The target is CheW from Pseudogulbenkiania, a coupling protein of bacterial chemotaxis. The site spans a leucine-rich helical region near its N-terminus and, farther along the chain, a short helical turn with neighbouring beta strands.

Target sequence: MSDDNAASSAGDAALWAAVSARLARLESLLAGDGEGDPAALEQQLRERTAYWAEPEAVAAAQAPFEVLGFSLGDECYGIVPHFVAEVVPLRQFTPLPGTPPFVLGIVNLRGRIVSVLDLRVLFEIPRRGLSERNHLVLLQHDDMEFGVLADAILGMQWVLPQTLQPELVGLSGILPSCLLGITPQQWVILDGAKLLGNEQLQVEFNT

The starting minibinder, 70 residues long: SKRLLKSKKIPFDRLLSEKEKEFLLSPKPEILEYFSREDGATDIELEFAPSEVDGKKYENFFIFIYEDEN

Co-folded model of the target and the binder:
Amino acid sequence: MSDDNAASSAGDAALWAAVSARLARLESLLAGDGEGDPAALEQQLRERTAYWAEPEAVAAAQAPFEVLGFSLGDECYGIVPHFVAEVVPLRQFTPLPGTPPFVLGIVNLRGRIVSVLDLRVLFEIPRRGLSERNHLVLLQHDDMEFGVLADAILGMQWVLPQTLQPELVGLSGILPSCLLGITPQQWVILDGAKLLGNEQLQVEFNT
Amino acid sequence: SKRLLKSKKIPFDRLLSEKEKEFLLSPKPEILEYFSREDGATDIELEFAPSEVDGKKYENFFIFIYEDEN
């Protein structure tokens, strides 16, 4: 916005480097593949976390869970964050002939070609409301990756699994089994594993 | 409402403790100050979201960078 704030501080590069180093160090420690380093890593974590460590109770099978929420038209969707690789602004994409109707096209994300899907077409939901601003929610699991079109990102939402309606009245189409269900607020909760495991969503660019 | 400028998701293959979450949240003011200067950000959200897939538990650390909020 305004450039007259103290943006010229000599320490901003050092600040960002410190933040990035904290994130990279924690990310590396938690990746846990350093066999020659486990004692050092465990000691460091033990010193920082052991003071407040507490036993974990066994969670019930129907505990609430979180989804990343997003809108498309008048509909709201949710997906378990494990399946979300990133969310980016989407300004344009390249239409691709010969693809299924739910594939709007492709984008180049830092050298990777990613399909752009429209969930309303995929689930045969009527397109209500105008979509003026678009994001791409990049989904990934195992060897499958694609992006889904979104208007607004709604953040994390709690879902109570016992409140989901597993039979979806009025929904039809190729992939009704790729939904966990519908919330009382009428959110469509996606099953990320089934969605990203469905070979019909695989777009092949071989000819 | 607010508009997303950038995001990042950092996955973890286990749940995080409250102390580990506090460690990851501690630079929030510095992150906001940086992106305010670089991108005109007015707000950031740092959120943890656990997931369970095939019986294995995960943590997901999201950083959302926004401009303009009402």

The binder meets this site with three strands and a helix. Strand 1 runs beside the target's A85 and V87, strands 2 and 3 gather around its P81 and H82, and the helix lies against its R22, L23 and L26. All structures and binding outcomes here are computed predictions, and none comes from an assay.

Each mutant is built on and compared with the best design so far, called the template. Mutations are always in the binder.

P27Q, in the helix, is expected to hurt badly. The proline rests against target R22, whereas the glutamine mutant cannot be placed on the target with confidence. The rigid ring may help set the helix's position in this template.

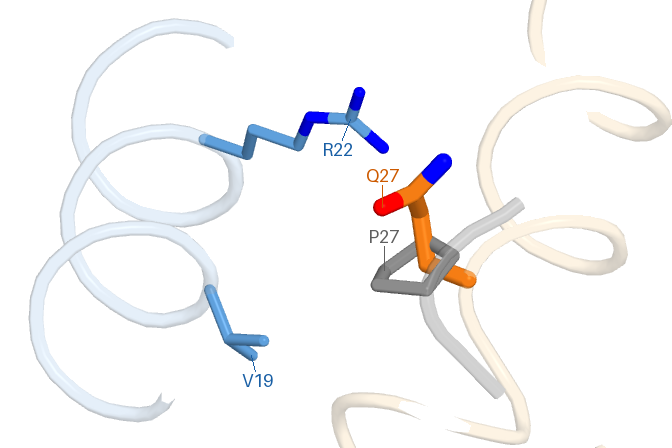
P27Q laid onto the earlier pose near target V19 and R22, with the old side chain gray, the new one orange and target residues blue. Each close-up shows one of several predicted models, with close polar atoms joined by dashes; the description keeps to bonds found in a majority of the models.

I31V+S51V, in the helix and strand 2, comes out far behind in the prediction. Binder I31 only grazes target V19, while binder S51 lies against target H82 and hydrogen-bonds to its backbone. No reliable pose emerges for the mutant. Losing the serine hydroxyl is a plausible cause, but the two mutations cannot be separated.

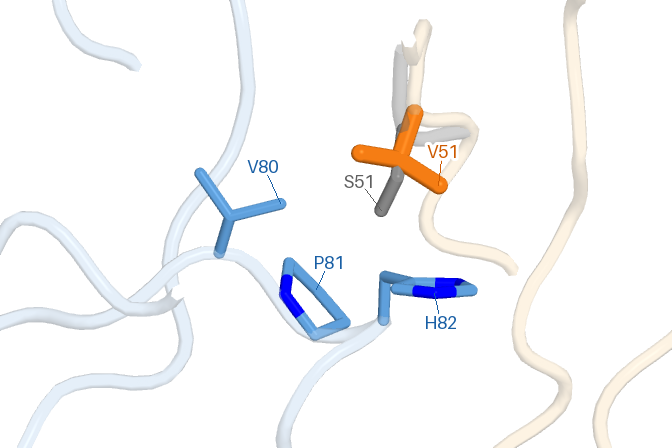
S51V overlaid on the earlier pose, beside target V80, P81 and H82.

F12I+D68K, in strands 1 and 3, is superior by the score and becomes the template. Where the phenylalanine just brushes target E27, isoleucine settles against target L23, a natural hydrophobic partner. Position 68 has no lasting contact either way. Binder L4 also gains contact with target I153, and binder K9 pairs its backbone with target A85. Strand 1 seems better seated, though the credit belongs to the pair.

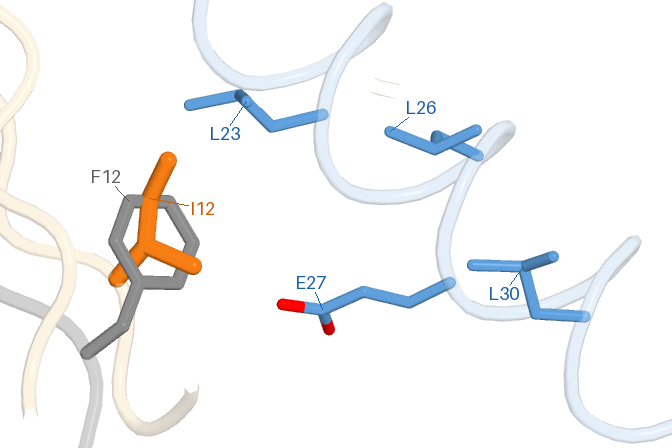
F12I among target L23, L26, E27 and L30.

P11E, in strand 1, is expected to help and is carried forward. Proline makes no steady contact here, but glutamate leans on target H82 and hydrogen-bonds to it. The binder shifts, gaining packing on target V87 and V88 while losing the I153 contact and the backbone pairing between its own S7 and target V87. A carboxylate suits histidine, which may outweigh those losses.

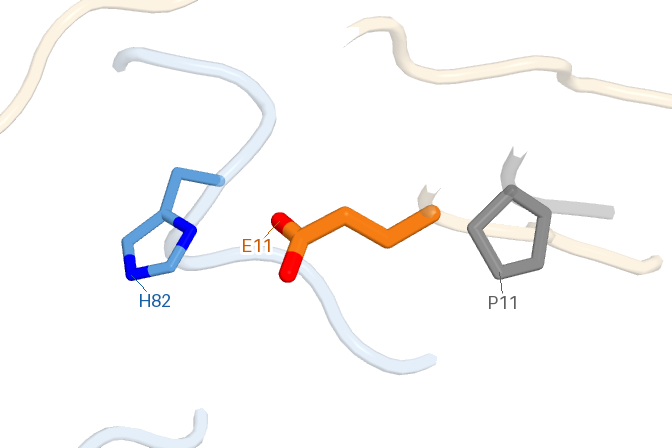
P11E next to target H82.

With R14M+Y34H, in a loop and the helix, the design comes out behind in the prediction. Methionine turns the arginine's glancing contacts into packing on target L30. Histidine trades the tyrosine's hydrogen bond to the target's D12 backbone for contact with its G11 and L15. Meanwhile binder S51 lets go of target H82, perhaps the costlier change.

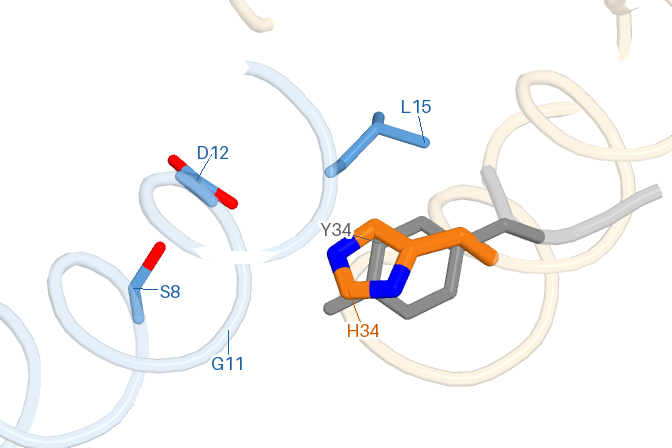
Y34H with target S8, G11, D12 and L15.

F48R, in strand 2, is inferior by the score. Both side chains only skim target E66, and arginine also skims M156. The pose moves, however, and binder A49 comes off target P81. The phenylalanine may matter mainly as support for its own strand.

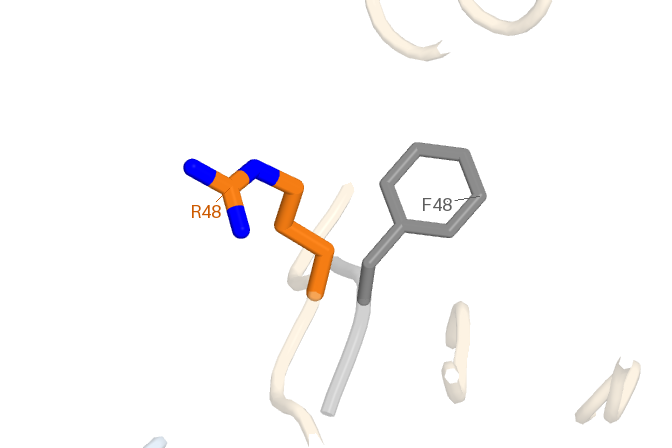
F48R, with no target residue near enough to draw.

K19I, in the helix, is expected to hurt severely. The lysine has no stable partner on the target, yet the mutant has no dependable pose. The contacts do not explain this.

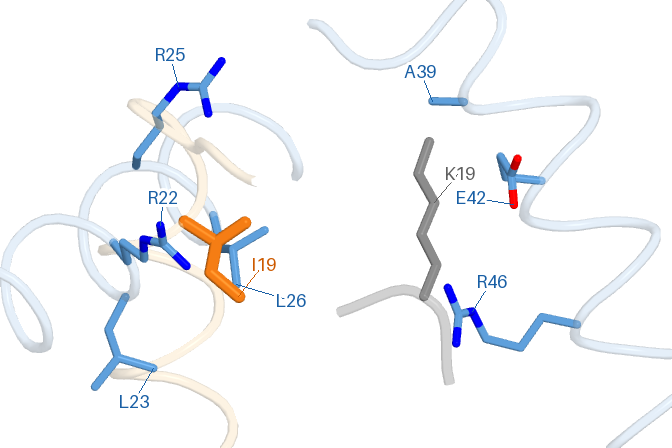
K19I laid onto the earlier pose, with target residues including R22, R25, L26 and E42.

E18D+S51N, in the helix and strand 2, is far inferior by the score. Position 18 goes from no steady contact to a faint one with target R48. Asparagine keeps the serine's contact and hydrogen bond with target H82 and adds packing on V80. These contacts offer no clear cause, and neither mutation can be blamed alone.

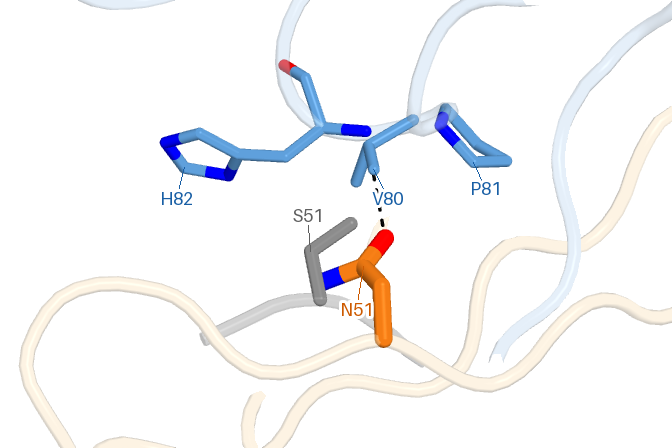
S51N beside target V80, P81 and H82.

Y34F, in the helix, comes out behind in the prediction. Removing the hydroxyl removes the hydrogen bond to the backbone of target D12, and the bare ring finds no regular partner. As the binder shifts, strand 1 loses packing on target V87 and V88, so that bond may steady this particular pose.

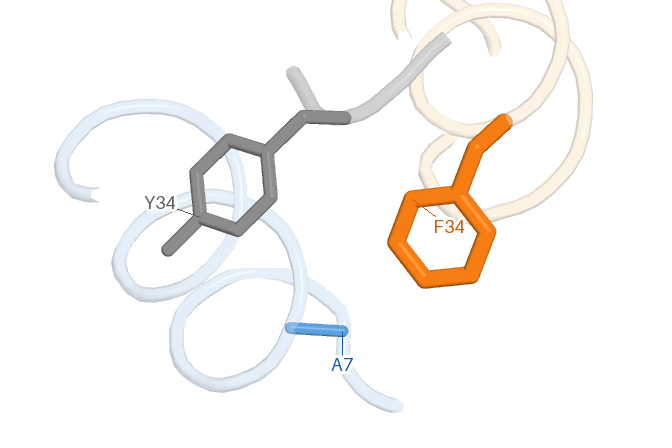
Y34F near target A7, with the old binder laid onto the new pose.

In strand 3, N60L is expected to hurt a great deal. Leucine touches target P81 just as asparagine does, but the pose changes. Binder K9 loses its hydrogen bond to target P81, and binder E11 and S51 lose theirs to target H82, although binder Y58 gains one there. The greasier side chain appears to unsettle the surrounding polar network.

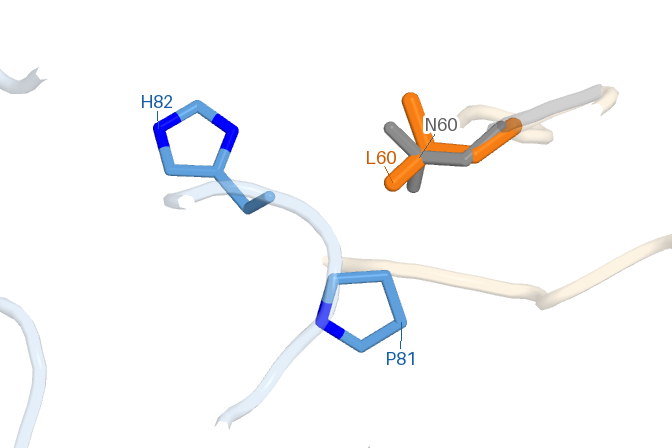
N60L with target P81 and H82.

The loop mutation S17N is inferior by the score. Neither residue holds a contact with the target, and binder F23 even gains packing on target R25, so the interface leaves the decline unexplained.

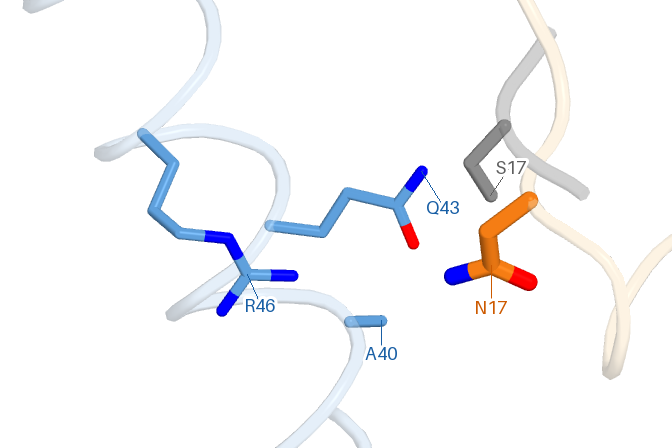
S17N near target A40, Q43 and R46.

Y58Q, in strand 3, comes out far behind in the prediction. The tyrosine lies against target H82, and with glutamine the binder's placement becomes uncertain. A flexible amide is probably a poor substitute for a broad aromatic ring beside the histidine.

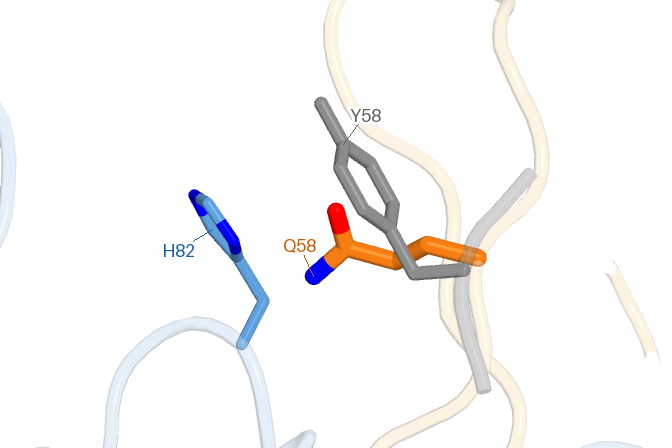
Y58Q beside target H82.

E20Q, in the helix, is much inferior by the score. Glutamate rests on target L26 and L30, while glutamine makes no persistent contact, and binder S51 loses its hold on target H82. The two side chains are nearly the same size, which suggests that the charge matters, perhaps indirectly.

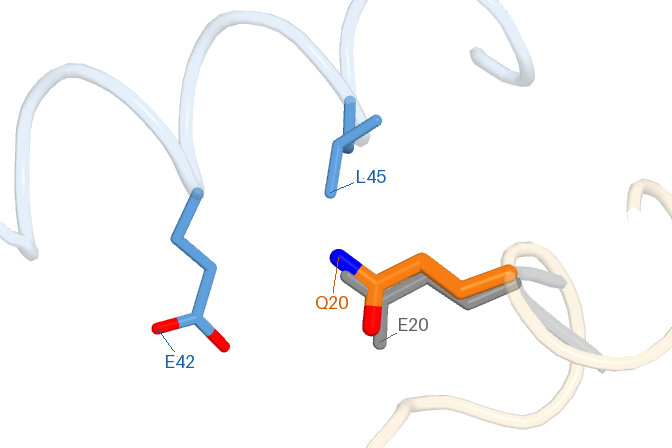
E20Q near target E42 and L45, with the old binder laid onto the new pose.

S7V, in strand 1, comes out far ahead in the prediction and becomes the template. Serine already touches target V87 and hydrogen-bonds to its backbone, but valine keeps the packing and restores backbone-to-backbone pairing. Beta-branched residues favor strand geometry, a likely reason for the gain. In the adjusted pose, binder K8 forms a salt bridge with target E86, binder K9 meets target V84, and binder L4 trades target V87 and V88 for I153.

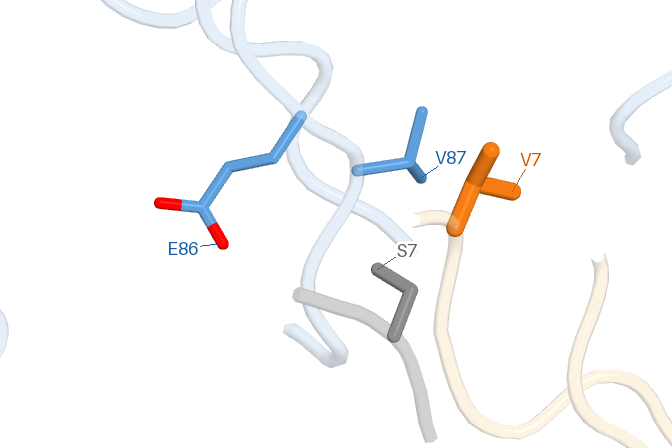
S7V alongside target E86 and V87.

On this template, P27Q is about level by the score and is not kept. The proline now sits against target L23, and glutamine gives up that contact as the pose shifts. Given the mutation's heavy predicted cost in the starting design, a better-anchored strand 1 may have made the proline less important.

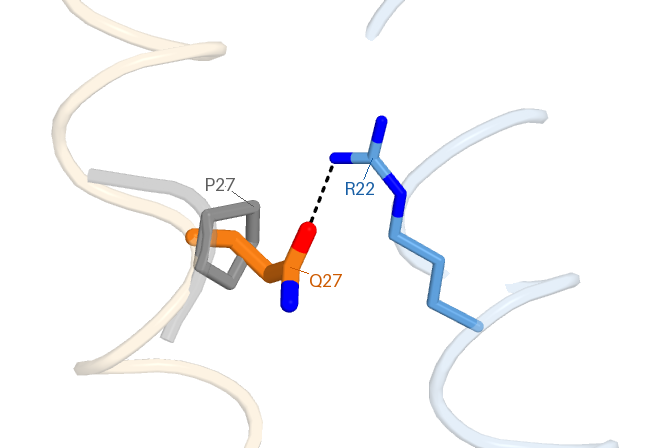
P27Q near target R22, with the old binder laid onto the new pose.

Y34F, repeated on the same template, is expected neither to help nor to hurt appreciably, so tyrosine stays. Here tyrosine lies on target L30 and A31 and hydrogen-bonds to the A31 backbone. Phenylalanine instead finds target G11 and L15 in a shifted pose. This replacement packing, absent in the earlier Y34F mutant, may offset the lost bond.

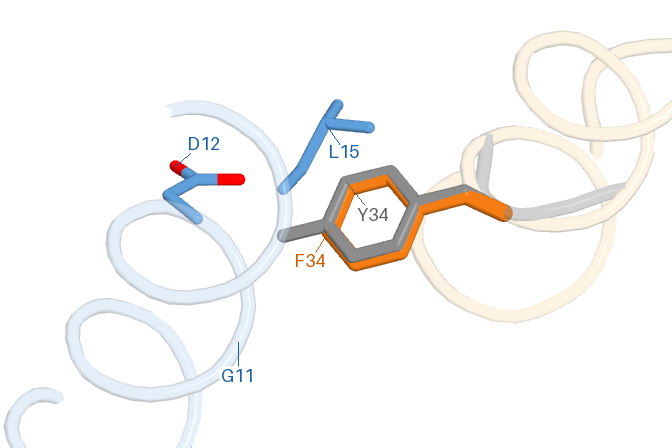
Y34F with target G11, D12 and L15, the old binder laid onto the new pose.

The best design overall carries S7V+P11E+F12I+D68K. It comes out far ahead of the start in the prediction, with a confidently modelled interface.

Its sequence: SKRLLKVKKIEIDRLLSEKEKEFLLSPKPEILEYFSREDGATDIELEFAPSEVDGKKYENFFIFIYEKEN

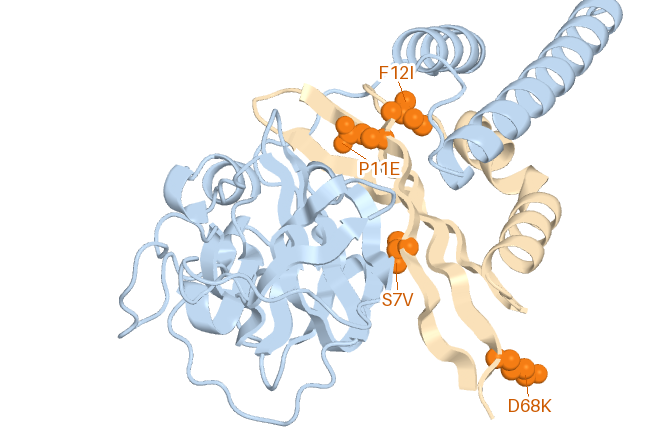
The whole final complex, with the target pale blue, the binder pale orange and side chains that differ from the start as orange spheres.

The predictions favor, first, a binder strand that pairs with the target's backbone at V87. The best version has a small, beta-branched hydrophobic residue at position 7, leucine at 4 against target H135 and I153, and a positive charge at 8 opposite target E86. Isoleucine at 12 and lysine at 68 are supported only as a pair.

Second, they favor a mix of hydrogen bonds and packing around target P81 and H82. Binder K9 and S51 bond to the backbone of this turn, a glutamate at 11 bonds to the histidine, and binder V53, Y58, N60 and F62 pack around it. Position 58 does better aromatic and position 60 polar. Both mutants that replace S51 fare far worse, though each carries another mutation.

Third, the binder's helix covers the target's helical region, with binder F23 and L24 against target R22 and binder Y34 and F35 against target L30. These contacts vary with the pose, and the need for proline at 27 or a hydroxyl at 34 depends on the template. The predictions argue against neutralizing binder E20, disturbing the hydrogen bonds around target H82, or assuming that binder residues with little target contact, such as S17, K19 and F48, are free to change.